Researcher: The target is a GNAT family N-acetyltransferase: MKISNLVDCPSEIEVVANWYFNEWDHKDSEATLENVIEKVSSISNRTAFVAHIDGELAGAGELKYREYSDYPSYNHWLDGICVPIEHRGKGISTALIEFAKSKSIELQIPAIYLRCEEHLVKLYESHGFQVVCVEETKFIMEFKVNT

The starting nanobody, numbered sequentially along the chain, is: EVQLQASGGGLVQAGGSLRLSCAASGRTDYIAVMAWFRQAPGKEREFVTAIVAYNNSTSYTDSVKGRFTISRDNAKNTVYLEMNSLKPEDTAVYYCATSDKYIARTVGRAERYKYWGQGTQVTVSS

Backbone model:
Amino acid sequence: MKISNLVDCPSEIEVVANWYFNEWDHKDSEATLENVIEKVSSISNRTAFVAHIDGELAGAGELKYREYSDYPSYNHWLDGICVPIEHRGKGISTALIEFAKSKSIELQIPAIYLRCEEHLVKLYESHGFQVVCVEETKFIMEFKVNT
Amino acid sequence: EVQLQASGGGLVQAGGSLRLSCAASGRTDYIAVMAWFRQAPGKEREFVTAIVAYNNSTSYTDSVKGRFTISRDNAKNTVYLEMNSLKPEDTAVYYCATSDKYIARTVGRAERYKYWGQGTQVTVSS
Repeated sequence: MKISNLVDCPSEIEVVANWYFNEWDHKDSEATLENVIEKVSSISNRTAFVAHIDGELAGAGELKYREYSDYPSYNHWLDGICVPIEHRGKGISTALIEFAKSKSIELQIPAIYLRCEEHLVKLYESHGFQVVCVEETKFIMEFKVNT
Repeated sequence: EVQLQASGGGLVQAGGSLRLSCAASGRTDYIAVMAWFRQAPGKEREFVTAIVAYNNSTSYTDSVKGRFTISRDNAKNTVYLEMNSLKPEDTAVYYCATSDKYIARTVGRAERYKYWGQGTQVTVSS
């Protein structure tokens, strides 16, 4: 398994954009695949990465900067973790999470955040995240890089 | 839509113990956190302790650590505060509060809490 920056794998951009569009962005009536391709290809305030198994694209994720008025200190987010069903159960999500943690150390980001549903809390706790906010069914979790 | 009933206050000598209760009723489905605050005469309302619904984790203000214990009974939607080794400076009206949102960094801020009980007086004599 090899994890690479998406900017170094430009041929994968459209595939990842299709994954994101079909998983999340199709719910937004103003979203288009072309807009998602532009977002996925952007290096502004984000680092996108992909996993390959035997040369086959097998997963994606991103670290992005985003400010939320409700969470003024939670600015760096692990997002977009996506593993196609044919590649699940091979440790790809684990590798993507650990790559994001290593990237945050490299970039000197003091903490990274994610939002998940309750059934994923134990997974992220096993990677050193802790719950810092609960609202209805959504959990916000934190990994402190430099404590 | 949540009503809170606090009870169990009273007069006690220093070194004594009290148990406070806070019963929640109404729409309790999304209570994320329940907390106790207190207000002494002439002072601002201050955080005492909280319990988080999803895992029962607890937090305490420093002045009560080791003396106070928060717990809850999910079947009754009731939170308890066991207060031991009481000191005169613990004298206050004790308020229970709940929110449908838990934020760890600001759990001690009163403005985070949506619903409040009317309070119960605790008086600790020297």

Modeller: Every structure here, and every gain, loss or neutral effect, is a computational estimate and not a measurement.

Researcher: What happens with arginine 105 to tyrosine, in the nanobody's CDR3?

Modeller: The substitution is disfavored by the calculation. Neither the starting design nor the mutant can be placed reliably on the target, so there are no contacts to explain why. The starting design remains the incumbent, the one each mutant is built on and compared with.

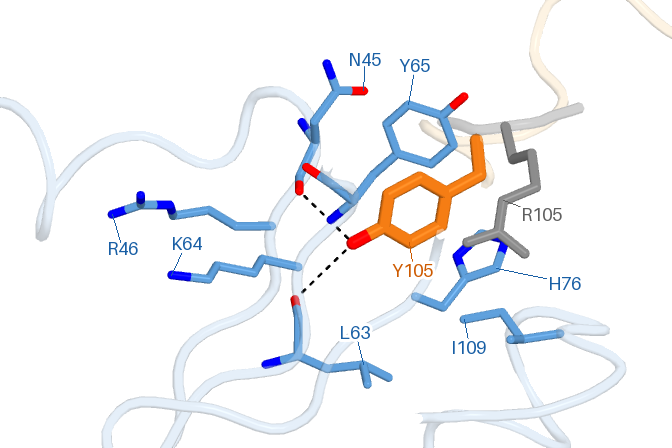
Arginine 105 to tyrosine near target Arg46, Tyr65 and His76, with the old binder overlaid on the new pose, the old side chain gray, the new one orange and target residues blue. These views use one predicted model apiece and draw its polar contacts as dashes; the text counts only contacts that most of the models share.

Researcher: And tyrosine 54 to alanine, in CDR2?

Modeller: That is predicted to be deleterious. It cuts an aromatic ring down to a methyl group, but with the binding position uncertain both before and after, no particular contact can be blamed. Tyr54 stays.

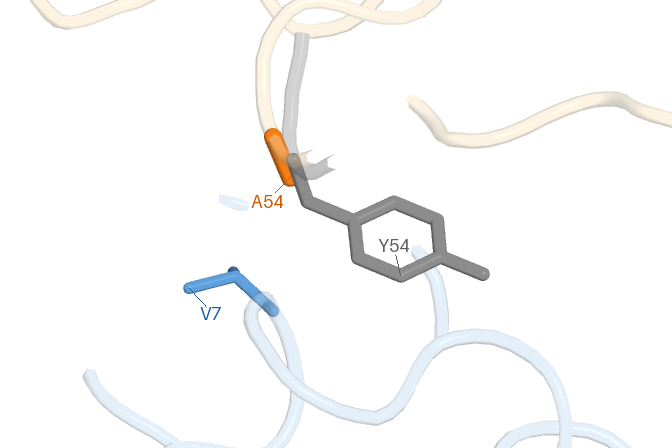
Tyrosine 54 to alanine near target Val7, with the old binder overlaid on the new pose.

Researcher: What about aspartate 100 to leucine with isoleucine 103 to tyrosine, both in CDR3?

Modeller: The pair is strongly favored by the calculation and becomes the incumbent. A well-defined complex now emerges. Tyr103 rests against Cys133 in a target strand, while Leu100 only grazes the target's Val134, Glu135 and Glu136. Removing a negative charge near those glutamates may relieve repulsion, and the ring may add useful surface, but their contributions cannot be separated.

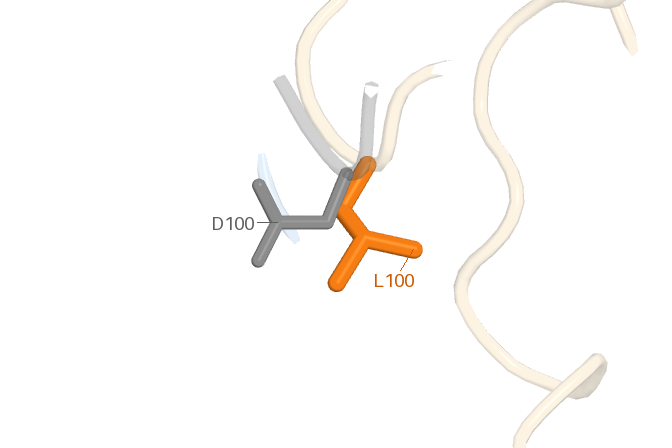
Aspartate 100 to leucine, with no target residue near enough to be drawn.

Researcher: How does tyrosine 30 to leucine, in CDR1, do together with arginine 105 to alanine?

Modeller: The calculation disfavors this mutant, so the incumbent stands. Tyr30 lies against the target's loop residue Glu136, and Arg105 forms a salt bridge with target Glu142, though close to the like charge of Lys144. Neither replacement keeps a steady contact. The binder's Lys101 also loses its salt bridge to Glu135, while Tyr103 gains a hydrogen bond to that glutamate. The losses seem to outweigh the gain, and either substitution could be responsible.

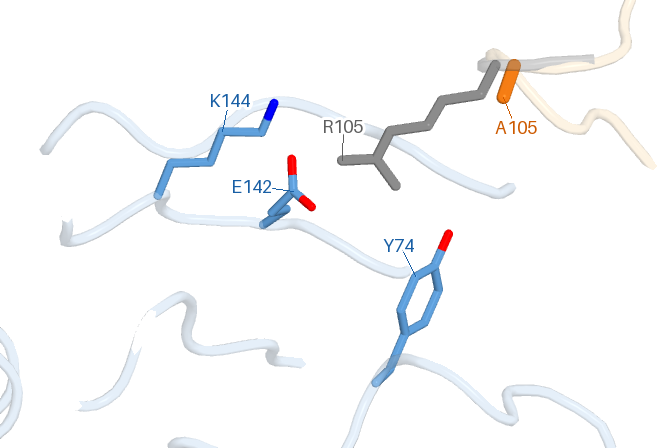
Arginine 105 to alanine, with target Tyr74, Glu142 and Lys144.

Researcher: Suppose the only substitution is tyrosine 103 to lysine?

Modeller: It is predicted to be deleterious, and Tyr103 is kept. Lysine still touches target Cys133, and the binder's Arg105 is no longer close to Lys144, so the contacts do not explain the decline. Perhaps a flexible, charged chain covers the cysteine less well than a ring.

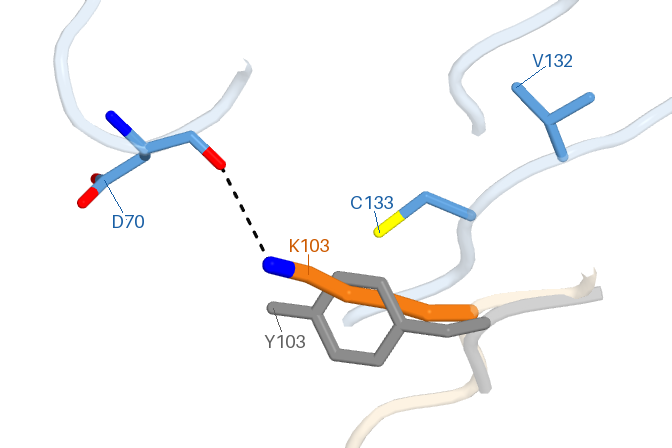
Tyrosine 103 to lysine, with target Asp70, Val132 and Cys133.

Researcher: What does tyrosine 30 to aspartate do alongside arginine 105 to tyrosine?

Modeller: The combination is strongly disfavored by the calculation and is not kept. The mutant has no dependable placement on the target. Aspartate would put a negative charge where Tyr30 meets target Glu136, and removing Arg105 gives up the salt bridge to Glu142. Both are plausible costs, and this mutant cannot distinguish them.

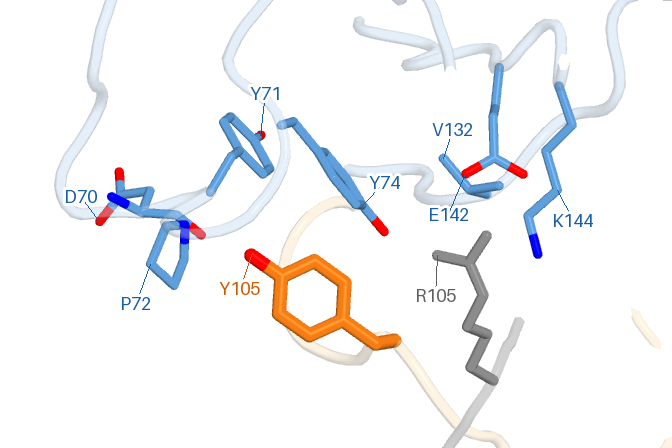
Arginine 105 to tyrosine, with the mutant overlaid on the earlier pose near target Tyr74, Val132, Glu142 and Lys144.

Researcher: What about alanine 32 to lysine, in CDR1?

Modeller: This one is predicted to be beneficial, and it becomes the incumbent. Alanine hardly reaches target Val134. Lysine extends along Val134, Glu135 and Glu136 and hydrogen-bonds to the backbone of Glu136, although the binder's Tyr30 loses its contact with that residue. A long, positive side chain probably suits this spot because its carbon stem can cover the valine while its amine sits in acidic surroundings.

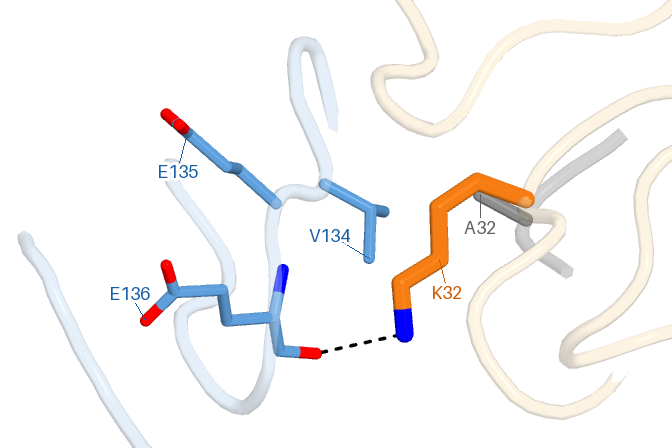
Alanine 32 to lysine, with target Val134, Glu135 and Glu136.

Researcher: And alanine 104 to asparagine, in CDR3?

Modeller: The predicted effect is neutral, so Ala104 stays. Both residues sit against target Val132 and make a backbone-to-backbone hydrogen bond with it, as neighboring strands do in a sheet. That bond needs no particular side chain, which may be why the added amide makes so little difference.

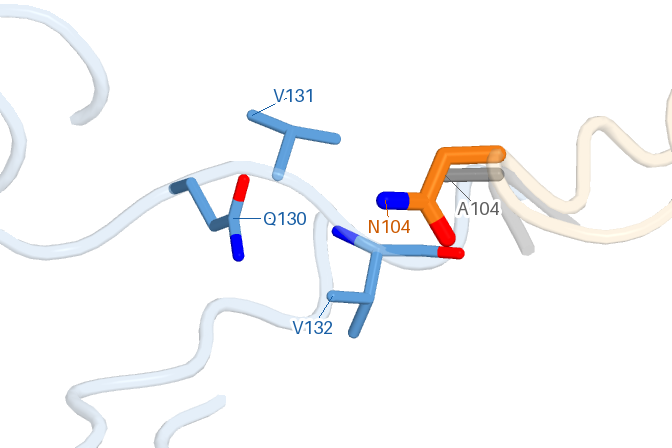
Alanine 104 to asparagine, with target Gln130, Val131 and Val132.

Researcher: How does the mutant with leucine 100 to glutamate and tyrosine 103 to histidine compare?

Modeller: It is disfavored by the calculation, leaving the incumbent in place. Histidine keeps the contact with target Cys133, and glutamate, like leucine, just brushes Val134, Glu135 and Glu136. Elsewhere the binder's Tyr102 gains contact with Cys133, Lys32 loses contact with Glu135, and Arg105 is no longer near Lys144. Returning a negative charge to the acidic patch is a plausible cause, but the histidine's share is unknown.

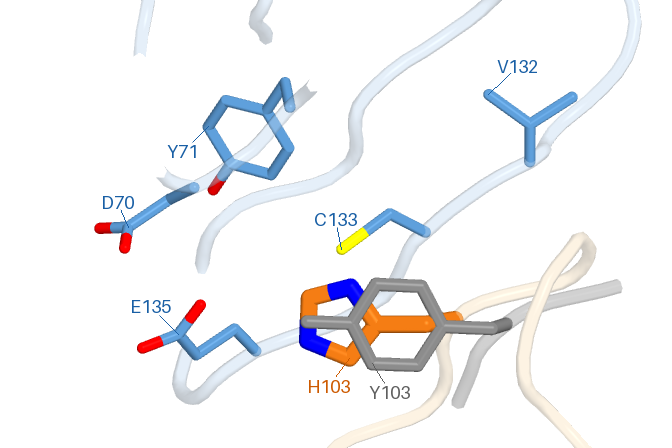
Tyrosine 103 to histidine, with target Asp70, Tyr71, Val132, Cys133 and Glu135.

Researcher: What if tyrosine 103 to histidine is paired with arginine 105 to tyrosine?

Modeller: Together they are predicted to be beneficial, and both pass into the incumbent. His103 still lies against target Cys133. Tyr105 gives up arginine's salt bridge, but it rests on Val132 and Glu142 and hydrogen-bonds to Glu142 and Lys144. A hydroxyl can both donate and accept, so it may suit these opposite charges better than arginine, which attracts one and repels the other. Neither substitution is isolated here, however, and each also appears in earlier disfavored mutants, so context seems to matter.

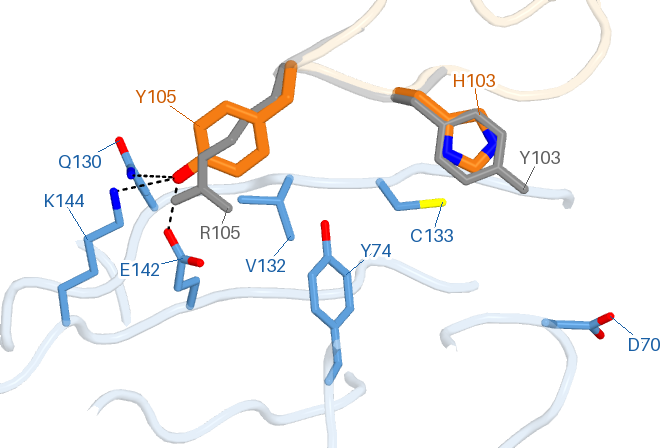
Arginine 105 to tyrosine and tyrosine 103 to histidine, with target Val132, Cys133, Glu142 and Lys144.

Researcher: What comes of tyrosine 54 to aspartate with tyrosine 102 to leucine, in CDR2 and CDR3 respectively?

Modeller: The calculation strongly disfavors the pair, and the incumbent is unchanged. In the incumbent, Tyr54 covers a hydrophobic patch formed by the target's Val131, Val134 and Phe139, while Tyr102 touches Val134 and bonds to it backbone to backbone. The mutant has no reliable docking position. A carboxylate would be costly to bury on that patch, though this mutant alone cannot assign the blame.

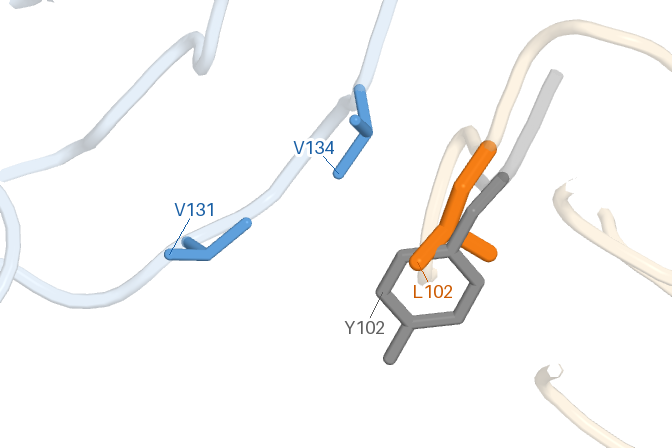
Tyrosine 102 to leucine, with target Val131 and Val134.

Researcher: And tyrosine 54 to leucine by itself?

Modeller: It is predicted to be strongly deleterious, so Tyr54 is retained. The complex again becomes uncertain, even though leucine is nonpolar. Hydrophobicity alone is apparently not enough: spanning target Val131, Val134 and Phe139 may take the reach and flat face of an aromatic ring.

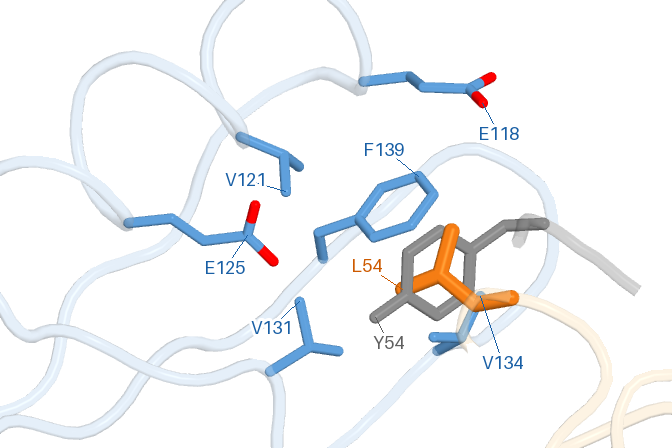
Tyrosine 54 to leucine, with target Val121, Glu125, Val131, Val134 and Phe139.

Researcher: What about leucine 100 to phenylalanine plus tyrosine 105 to leucine?

Modeller: This mutant is strongly disfavored by the calculation and is set aside. Phe100 skims the same target residues as leucine. Leu105 makes no lasting contact, forfeiting the packing against Val132 and Glu142 and the hydrogen bonds to Glu142 and Lys144. The binder's Tyr54 gains a hydrogen bond to Glu125 in a target helix, and Tyr102 reaches Cys133, evidently without compensating. The lost contacts point toward position 105, although a cost from phenylalanine is not excluded.

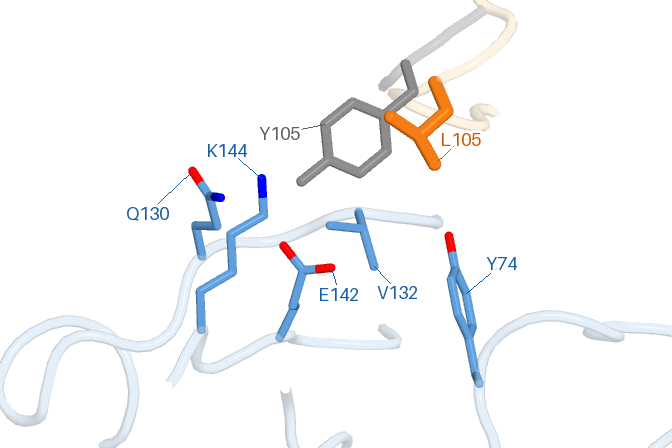
Tyrosine 105 to leucine, with target Tyr74, Val132, Glu142 and Lys144.

Researcher: How does tyrosine 54 to threonine fare with leucine 100 to tryptophan?

Modeller: The prediction is strongly deleterious, and neither is adopted. No trustworthy arrangement of the complex remains. Threonine is probably too short to cover target Val131, Val134 and Phe139, consistent with the other replacements of Tyr54. The bulky tryptophan could also disturb CDR3.

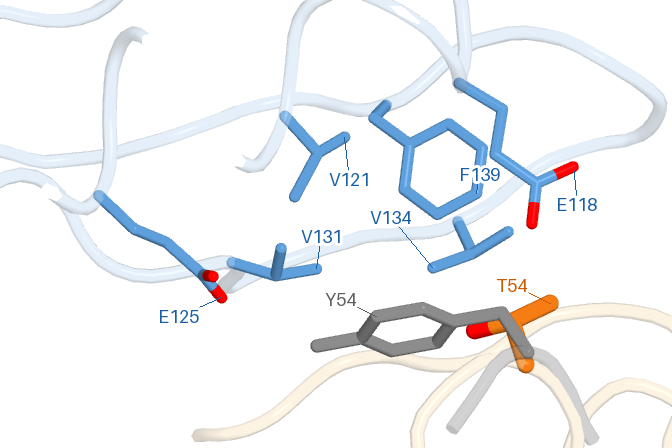
Tyrosine 54 to threonine, with target Val121, Glu125, Val131, Val134 and Phe139.

Researcher: What is the effect of histidine 103 to asparagine with tyrosine 105 to aspartate?

Modeller: They are strongly disfavored by the calculation, so the incumbent holds. Asn103 still meets target Cys133, and the binder's Tyr102 adds contacts with Val132 and Cys133. Asp105 hydrogen-bonds to Tyr74 in a target loop, but loses tyrosine's interactions with Val132, Glu142 and Lys144. A short acid probably fits poorly near Glu142, though losing the ring at 103 may matter too.

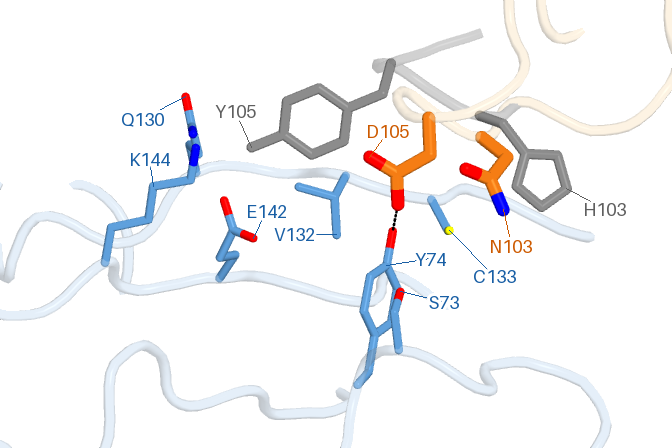
Tyrosine 105 to aspartate and histidine 103 to asparagine, with target Tyr74, Val132, Cys133, Glu142 and Lys144.

Researcher: And tyrosine 102 to arginine?

Modeller: Arginine there is predicted to be strongly deleterious, and Tyr102 stays. The mutant cannot be positioned with confidence. Arginine could in principle make the same backbone hydrogen bond to target Val134, so the likelier difficulty is a charged group beside that nonpolar valine.

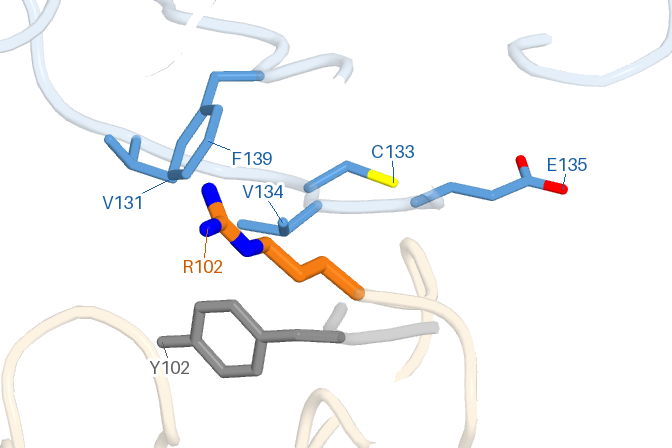
Tyrosine 102 to arginine, with the mutant overlaid on the earlier pose near target Val131, Cys133, Val134, Glu135 and Phe139.

Researcher: What does tyrosine 102 to leucine do on its own?

Modeller: It is predicted to be neutral, and the incumbent keeps its tyrosine. Leucine preserves both the backbone hydrogen bond and the packing with target Val134, though the binder's Tyr54 loses touch with that valine. Position 102 thus seems to need nonpolar surface but not necessarily a ring. This also suggests that tyrosine 54 to aspartate drives the decline when the two are combined.

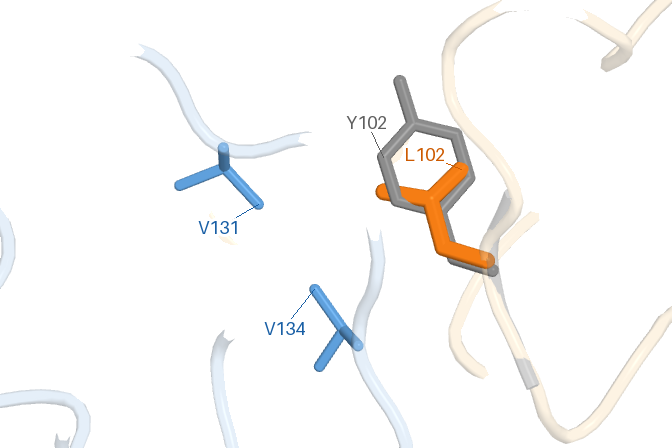
Tyrosine 102 to leucine, with target Val131 and Val134.

Researcher: Which design comes out best overall?

Modeller: The incumbent with Lys32, Leu100, His103 and Tyr105 is strongly favored by the calculation over the starting design, and its interface is confidently predicted.

Its sequence is: EVQLQASGGGLVQAGGSLRLSCAASGRTDYIKVMAWFRQAPGKEREFVTAIVAYNNSTSYTDSVKGRFTISRDNAKNTVYLEMNSLKPEDTAVYYCATSLKYHAYTVGRAERYKYWGQGTQVTVSS

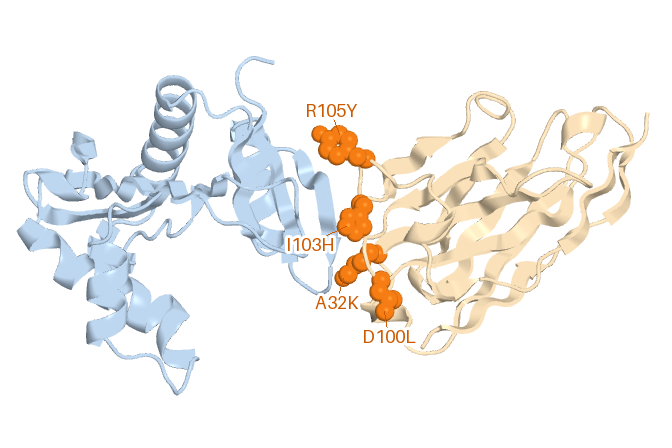
The whole final complex, with the target pale blue, the binder pale orange and side chains that differ from the start as orange spheres.

Researcher: What does this target want from a binder?

Modeller: The predictions favor a CDR3 that runs along the target's strand, with the backbones of binder residues 102 and 104 hydrogen-bonded to Val134 and Val132. Tyrosine or leucine serves at 102, and alanine or asparagine at 104. Between them, the favored designs have a ring at 103 against Cys133.

Around that pairing, they favor tyrosine at 54 over the target's Val131, Val134 and Phe139, and tyrosine at 105, whose ring meets Val132 and whose hydroxyl can serve both Glu142 and Lys144. The acidic stretch suits lysines, with binder Lys32 reaching the backbone of Glu136 and Lys101 forming a salt bridge with Glu135. Nearby, position 100 makes little contact and is leucine in every favored mutant.

The clearest things to avoid, by these predictions, are a smaller residue at 54, arginine at 102 and lysine at 103. With less certainty, because the evidence comes from paired substitutions, they also argue against acids at 30 or 100 and against alanine, leucine or aspartate at 105.